# Reshaping a nanobody against the Ras-binding domain of PI3Kα

Our starting design was a nanobody of 121 residues, seated against a largely helical face of the Ras-binding domain of the human PI3K catalytic subunit alpha. Every structure and binding effect here was a model's educated guess, computed and never measured.

The target: KGQIIVVIWVIVSPNNDKQKYTLKINHDCVPEQVIAEAIRKKTRSMLLSSEQLKLCVLEYQGKYILKVCGCDEYFLEKYPLSQYKYIRSCIMLGRMPNLMLMA

The starting nanobody: DVQLVESGGGLVQAGGSLRLSCAASGFSISSNLFYWGRQAPGKGREWVSGITSRNGYTAYASSVKGRFTISRDNAKNTLYLQMNNLKPEDTALYYCARLQRSGELPLRMYWGQGTQVTVSS

Computed backbone of the complex, before any changes:
Amino acid sequence: KGQIIVVIWVIVSPNNDKQKYTLKINHDCVPEQVIAEAIRKKTRSMLLSSEQLKLCVLEYQGKYILKVCGCDEYFLEKYPLSQYKYIRSCIMLGRMPNLMLMA
Amino acid sequence: DVQLVESGGGLVQAGGSLRLSCAASGFSISSNLFYWGRQAPGKGREWVSGITSRNGYTAYASSVKGRFTISRDNAKNTLYLQMNNLKPEDTALYYCARLQRSGELPLRMYWGQGTQVTVSS
């Protein structure tokens, strides 16, 4: 169905602890759509209305970028995830991509 | 110190108008997402309106759409809620809220103490 599972890592203040969020997304999503899903997942415990969540996504979606964990590869373009070498490699090897959400 | 202080509430007749203010101190409202919410006696909190920082996108709960207008004045560091055609069911404690990141994602909501609005029939 074109779905992949992506692990998103987030640094949480004040102790610089890491939290991870697992997202099931379409491999044709662009990085900004992945960021939007990460925001939705992280804020779920706040029990935001759909209208609040829409504004939250609009506010913060452009303030983050995605990076491959453990190296300096950034998702700065607007290509579908399936066009990125790291993502294709993970799919071929049956591995979940691990990405860092950066401000 | 980071602070949100609401004002402008009061008693008003049905059909009347009020403008609420939310004065921010210790940070700039120009870079933040804000909500107005309200809590009627014996009820849970209800989201009323919100405004984004850069493009000023606004949204409203269906119960207030067309009657309430959210706005901001960056120079005064103040958020506003203009409330027109007020109804008794608008009676509530109105508060502004700031959604602030904890770490890399928004995790935390800060509220003011609120300002009471009472609409008599």

Numbering runs sequentially along each chain, with no antibody scheme. The nanobody's CDR1, CDR2 and framework residue W47 gathered around the target helix bearing Q52, L55 and E59. CDR3 lay across target Y60 and Y64 and reached the strand carrying V10 and I11. Each variant was made from the best design so far, which I'll call the parent.

## Y35->S and M109->Y

Predicted binding after Y35->S in CDR1 and M109->Y in CDR3 was, tentatively, unchanged. Serine gave up the tyrosine's hydrogen bond to the backbone of target Q52. Binder M109 had only grazed target L48 and Q52, whereas its replacement leaned on target M46. Loss and gain may have cancelled, or both may have mattered little. The parent stayed.

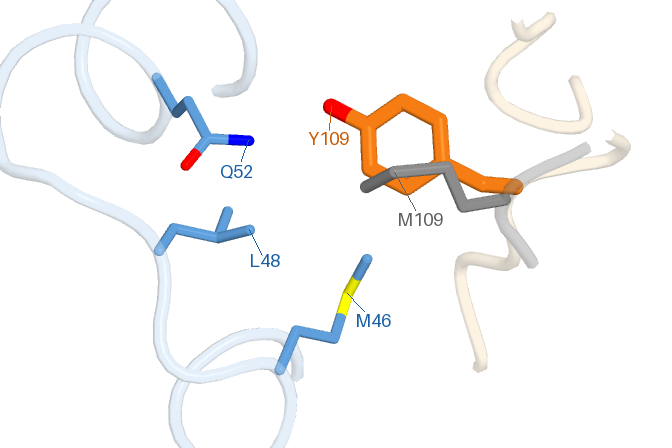
M109->Y beside target M46, L48 and Q52, with the old side chain gray, the new one orange and target residues blue. Throughout, dashed lines are the polar contacts of just the one model drawn; a bond that most other predictions lack is treated as absent in the text.

## L33->K and Y35->M

Per the model, L33->K with Y35->M probably impaired recognition severely. In the parent's CDR1, L33 nestled among target L55, C56, E59 and Y60, and Y35 held target Q52. The variant could not be placed reliably. Burying a charge in the leucine's greasy niche was a plausible cause, though the swaps were not separated. Both were dropped.

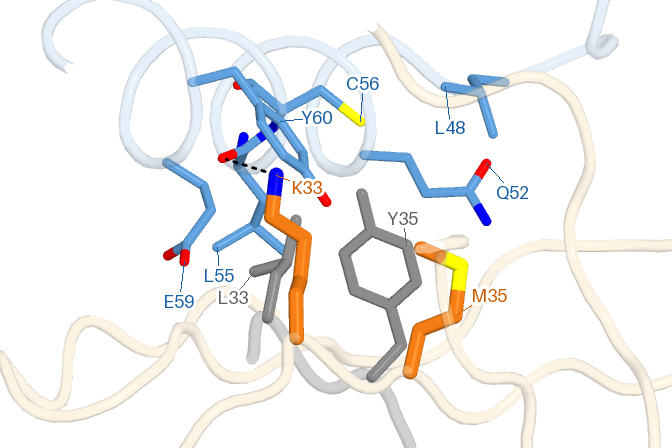
L33->K and Y35->M with target Q52, L55, C56, E59 and Y60.

## R101->W and M109->F

R101->W with M109->F, against the parent, was a predicted tie. In CDR3, tryptophan covered target Y60 and Y64 as arginine had, adding a hydrogen bond to Y64. Phenylalanine reached target M46, but binder L99 let go of M46 and C56, so contacts seemed merely redistributed. Neither swap was kept.

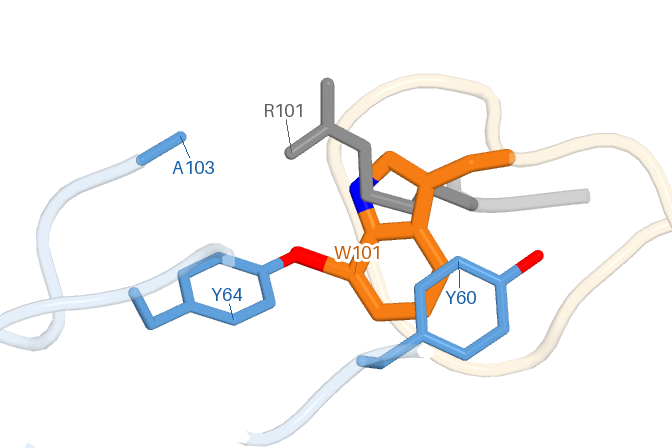
R101->W with target Y60, Y64 and A103.

## E104->M

After E104->M, computed binding appeared unchanged. This CDR3 glutamate had paired backbone to backbone with target I11. Methionine lost that pairing but lay against target V10, Y64, M102 and A103, keeping the backbone hydrogen bond to Y64. The negative charge therefore looked dispensable. The parent stood.

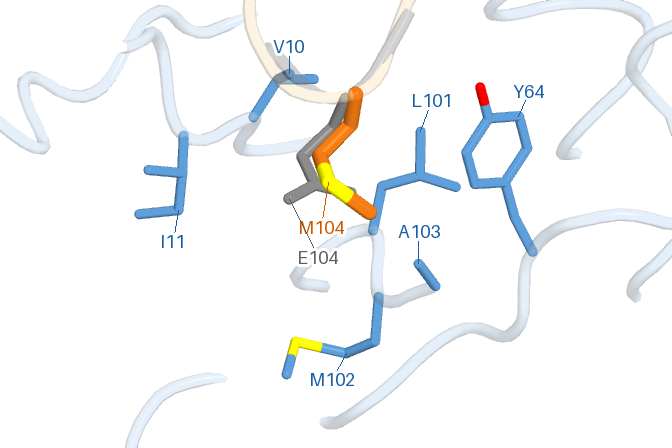
E104->M with target V10, I11, Y64, M102 and A103.

## M109->I

The model suggested that M109->I probably left recognition intact. Like the aromatic rings before it, isoleucine exchanged a glancing touch on target L48 and Q52 for contact with M46. Each time, binder L99 lost that same methionine, which may explain why nothing was gained. This swap was also left behind.

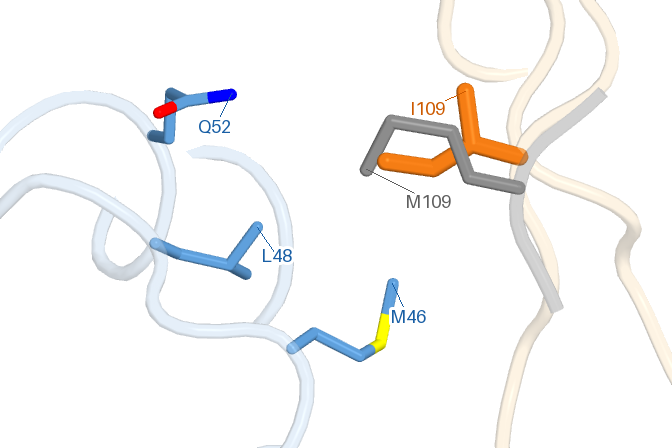
M109->I with target M46, L48 and Q52.

## E104->P and L107->F

With E104->P and L107->F set against the parent, the predicted advantage went to the variant. Binder L107 had rested on target K42, while phenylalanine settled among target I39, T43, M46, C56 and Y60, a mostly hydrophobic patch between helices that could suit a broad ring. Proline, lacking an amide hydrogen, gave up the pairing with target I11, but touched V10 and retained the backbone bond to Y64.

Fuller packing and a stiffer CDR3 could both have contributed. The swaps went forward together as the new parent.

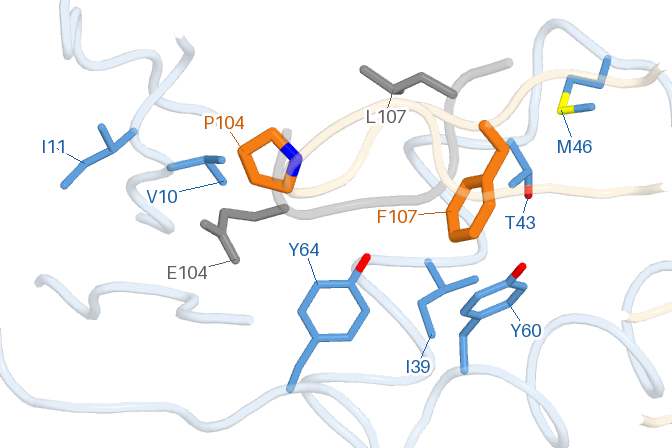
E104->P and L107->F with target V10, I11, I39, T43, M46, Y60 and Y64.

## Y57->T and L99->N

Modelled binding after Y57->T and L99->N was, tentatively, reduced. The CDR2 tyrosine had leaned on target L58, which threonine scarcely reached. In CDR3, asparagine added a hydrogen bond to target Y60 but abandoned the leucine's contacts with M46 and C56. Binder Y35 also lost hold of target Q52 and L55. New polar bonds apparently did not repay the lost packing, and the parent remained.

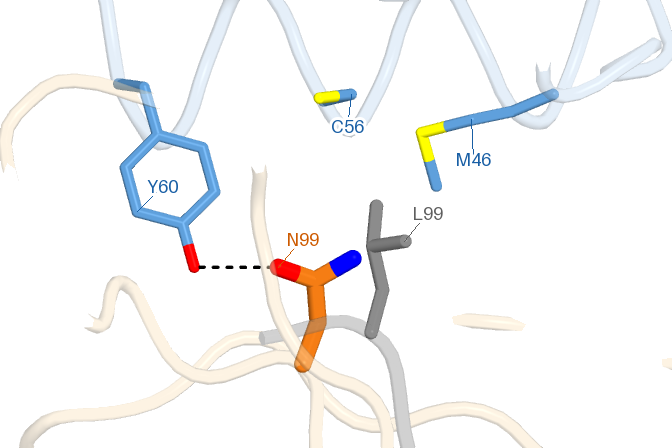
L99->N with target M46, C56 and Y60.

## L99->F and R101->P

By the model's account, L99->F with R101->P probably preserved recognition. Phenylalanine kept the leucine's contacts with target M46 and C56 and spread onto L48 and Y60. Proline still touched target Y60 but surrendered the arginine's hydrogen bonds and its contact with Y64. Extra hydrophobic surface may have offset those losses. Neither swap was adopted.

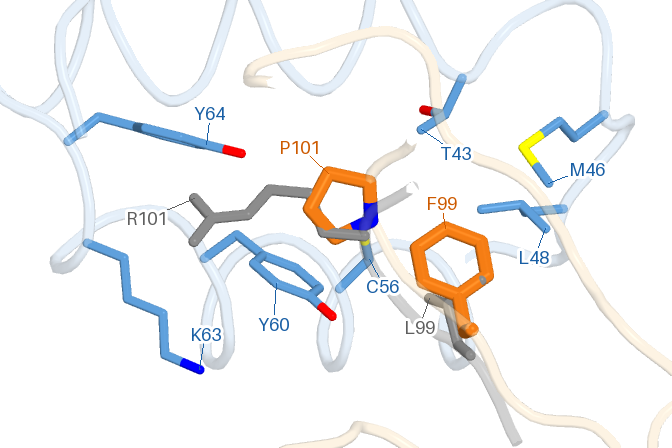
L99->F and R101->P with target M46, L48, C56, Y60 and Y64.

## L33->Y and P104->Q

For L33->Y with P104->Q, the predicted advantage stayed with the parent, so both were discarded. Glutamine left target V10 and restored the backbone pairing with I11. Tyrosine lost target C56 and reached Q52 and Y60, while binder Y35 lost Q52 and L55. The bulkier ring may have crowded its neighbor, or removing proline may have loosened CDR3. This variant could not distinguish the two.

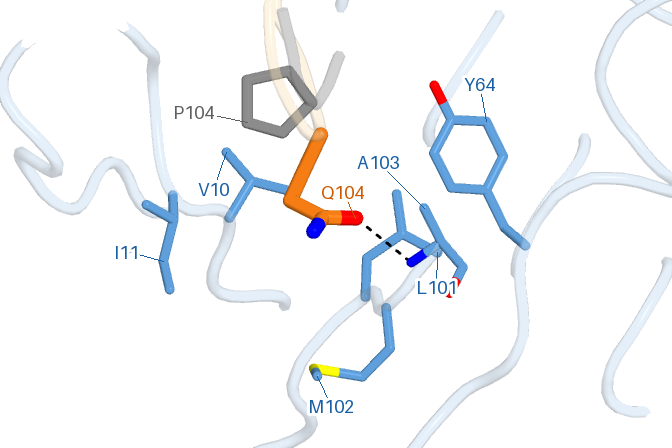
P104->Q with target V10, I11, Y64, M102 and A103.

## S102->G

Following S102->G, expected binding seemed about the same. Neither serine nor glycine made lasting contact with the target from this CDR3 position. Nearby, binder R101 lost its hydrogen bond to target Y64, and binder L105 slipped off target V10 and Y64, without evident cost. The parent was retained.

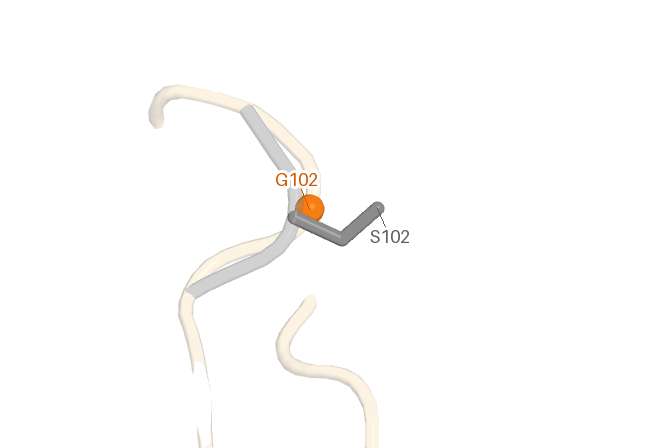
S102->G, with no target residue near enough to draw.

## L33->R and L99->T

According to the model, L33->R with L99->T probably damaged recognition badly. The two leucines had shared target C56 and between them covered M46, L55 and E59. Without them, no trustworthy pose emerged. As with lysine earlier, a positive charge at binder position 33 was a suspect, though the smaller, polar threonine could also have hurt. Both swaps were rejected.

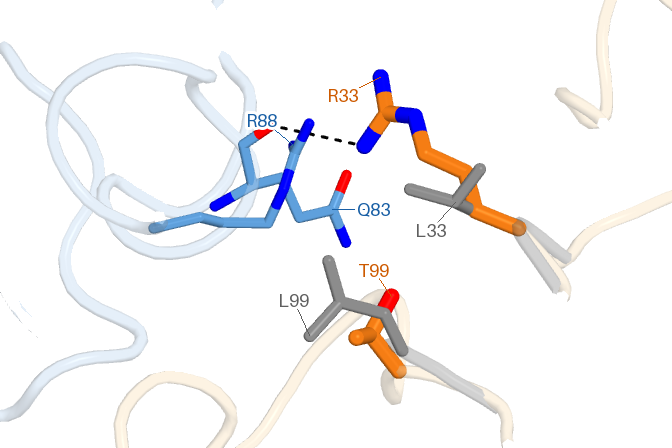
L33->R and L99->T with target Q83 and R88, the old binder overlaid on the new pose.

## S102->G and P106->D

When S102->G with P106->D met the parent, the prediction favored the variant. Neither position held a steady target contact before or after, and binder F107 actually lost target C56, so the contacts did not explain the gain. Since glycine alone had been neutral, I would infer a role for aspartate or for the combination, perhaps through the shape of CDR3. This became the parent.

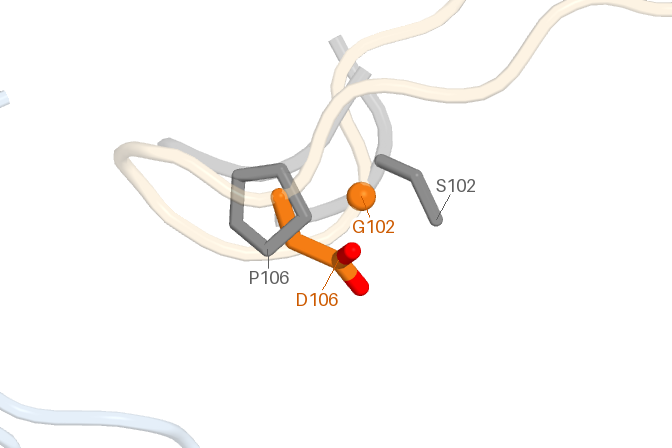
P106->D and S102->G, with no target residue near enough to draw.

## F107->M

Predicted binding after F107->M appeared sharply reduced. The parent's ring had touched target I39, T43 and Y60. Methionine kept I39 and Y60 and traded T43 for C56, while binder Y35 and Y57 lost target L55 and binder L99 lost target M46. This lone swap suggested that hydrophobicity was not enough, and that a rigid, flat ring helped seat the wider interface. Phenylalanine stayed.

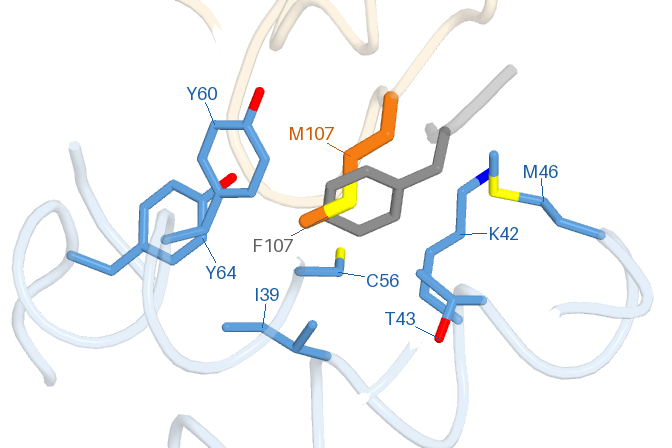
F107->M with target I39, T43, M46, C56 and Y60.

## Y35->S

Per the model, Y35->S probably enhanced recognition slightly. Tyrosine had lain against target Q52 and L55, bonding to the Q52 backbone. Serine made its own hydrogen bond to Q52, and the binder's framework gained contacts: R45 met target L48, and W47 met L48 and S49. A smaller side chain may have allowed a closer approach.

Earlier, alongside M109->Y and on a different parent, this serine had found no stable partner and brought no gain, so its value seemed to depend on context. This time it was kept.

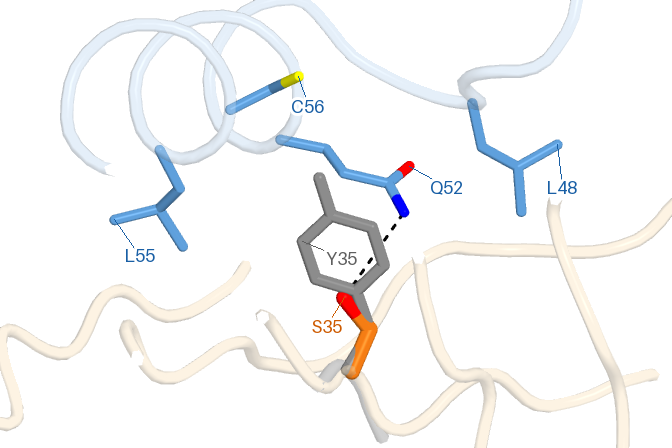
Y35->S with target L48, Q52, L55 and C56.

## Y35->S, S102->G, E104->P, P106->D and L107->F together

That variant was the best overall. With these five swaps it had a confidently modelled interface and was predicted to bind far better than the starting design.

Its sequence: DVQLVESGGGLVQAGGSLRLSCAASGFSISSNLFSWGRQAPGKGREWVSGITSRNGYTAYASSVKGRFTISRDNAKNTLYLQMNNLKPEDTALYYCARLQRGGPLDFRMYWGQGTQVTVSS

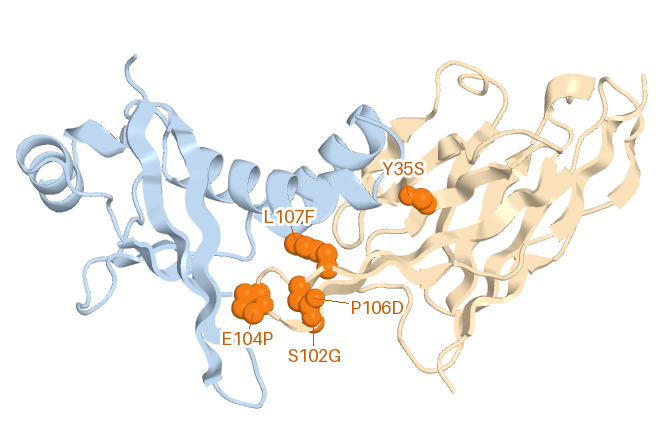
The final complex, with the target pale blue, the binder pale orange and the side chains changed from the start as orange spheres.

So what did this target want? The predictions favored an aromatic ring at binder position 107, facing target T43, M46 and Y60. They also favored leucine at 33 and a hydrophobic side chain at 99, both against target C56. Binder P104 and L105 covered the region around target V10 and Y64, with binder R101 spanning target Y60 and Y64. Binder S53 and a small, polar S35 supplied hydrogen bonds to target E59 and Q52, flanked by packing from binder W47 and Y57.

Away from direct contact, the model preferred G102 paired with D106 in the binder, and it was largely indifferent among the residues tried at 109. It argued most clearly against methionine at 107. On the evidence of paired swaps, it also discouraged positive charge or extra bulk at 33, polar residues at 99, and a shortened side chain at 57.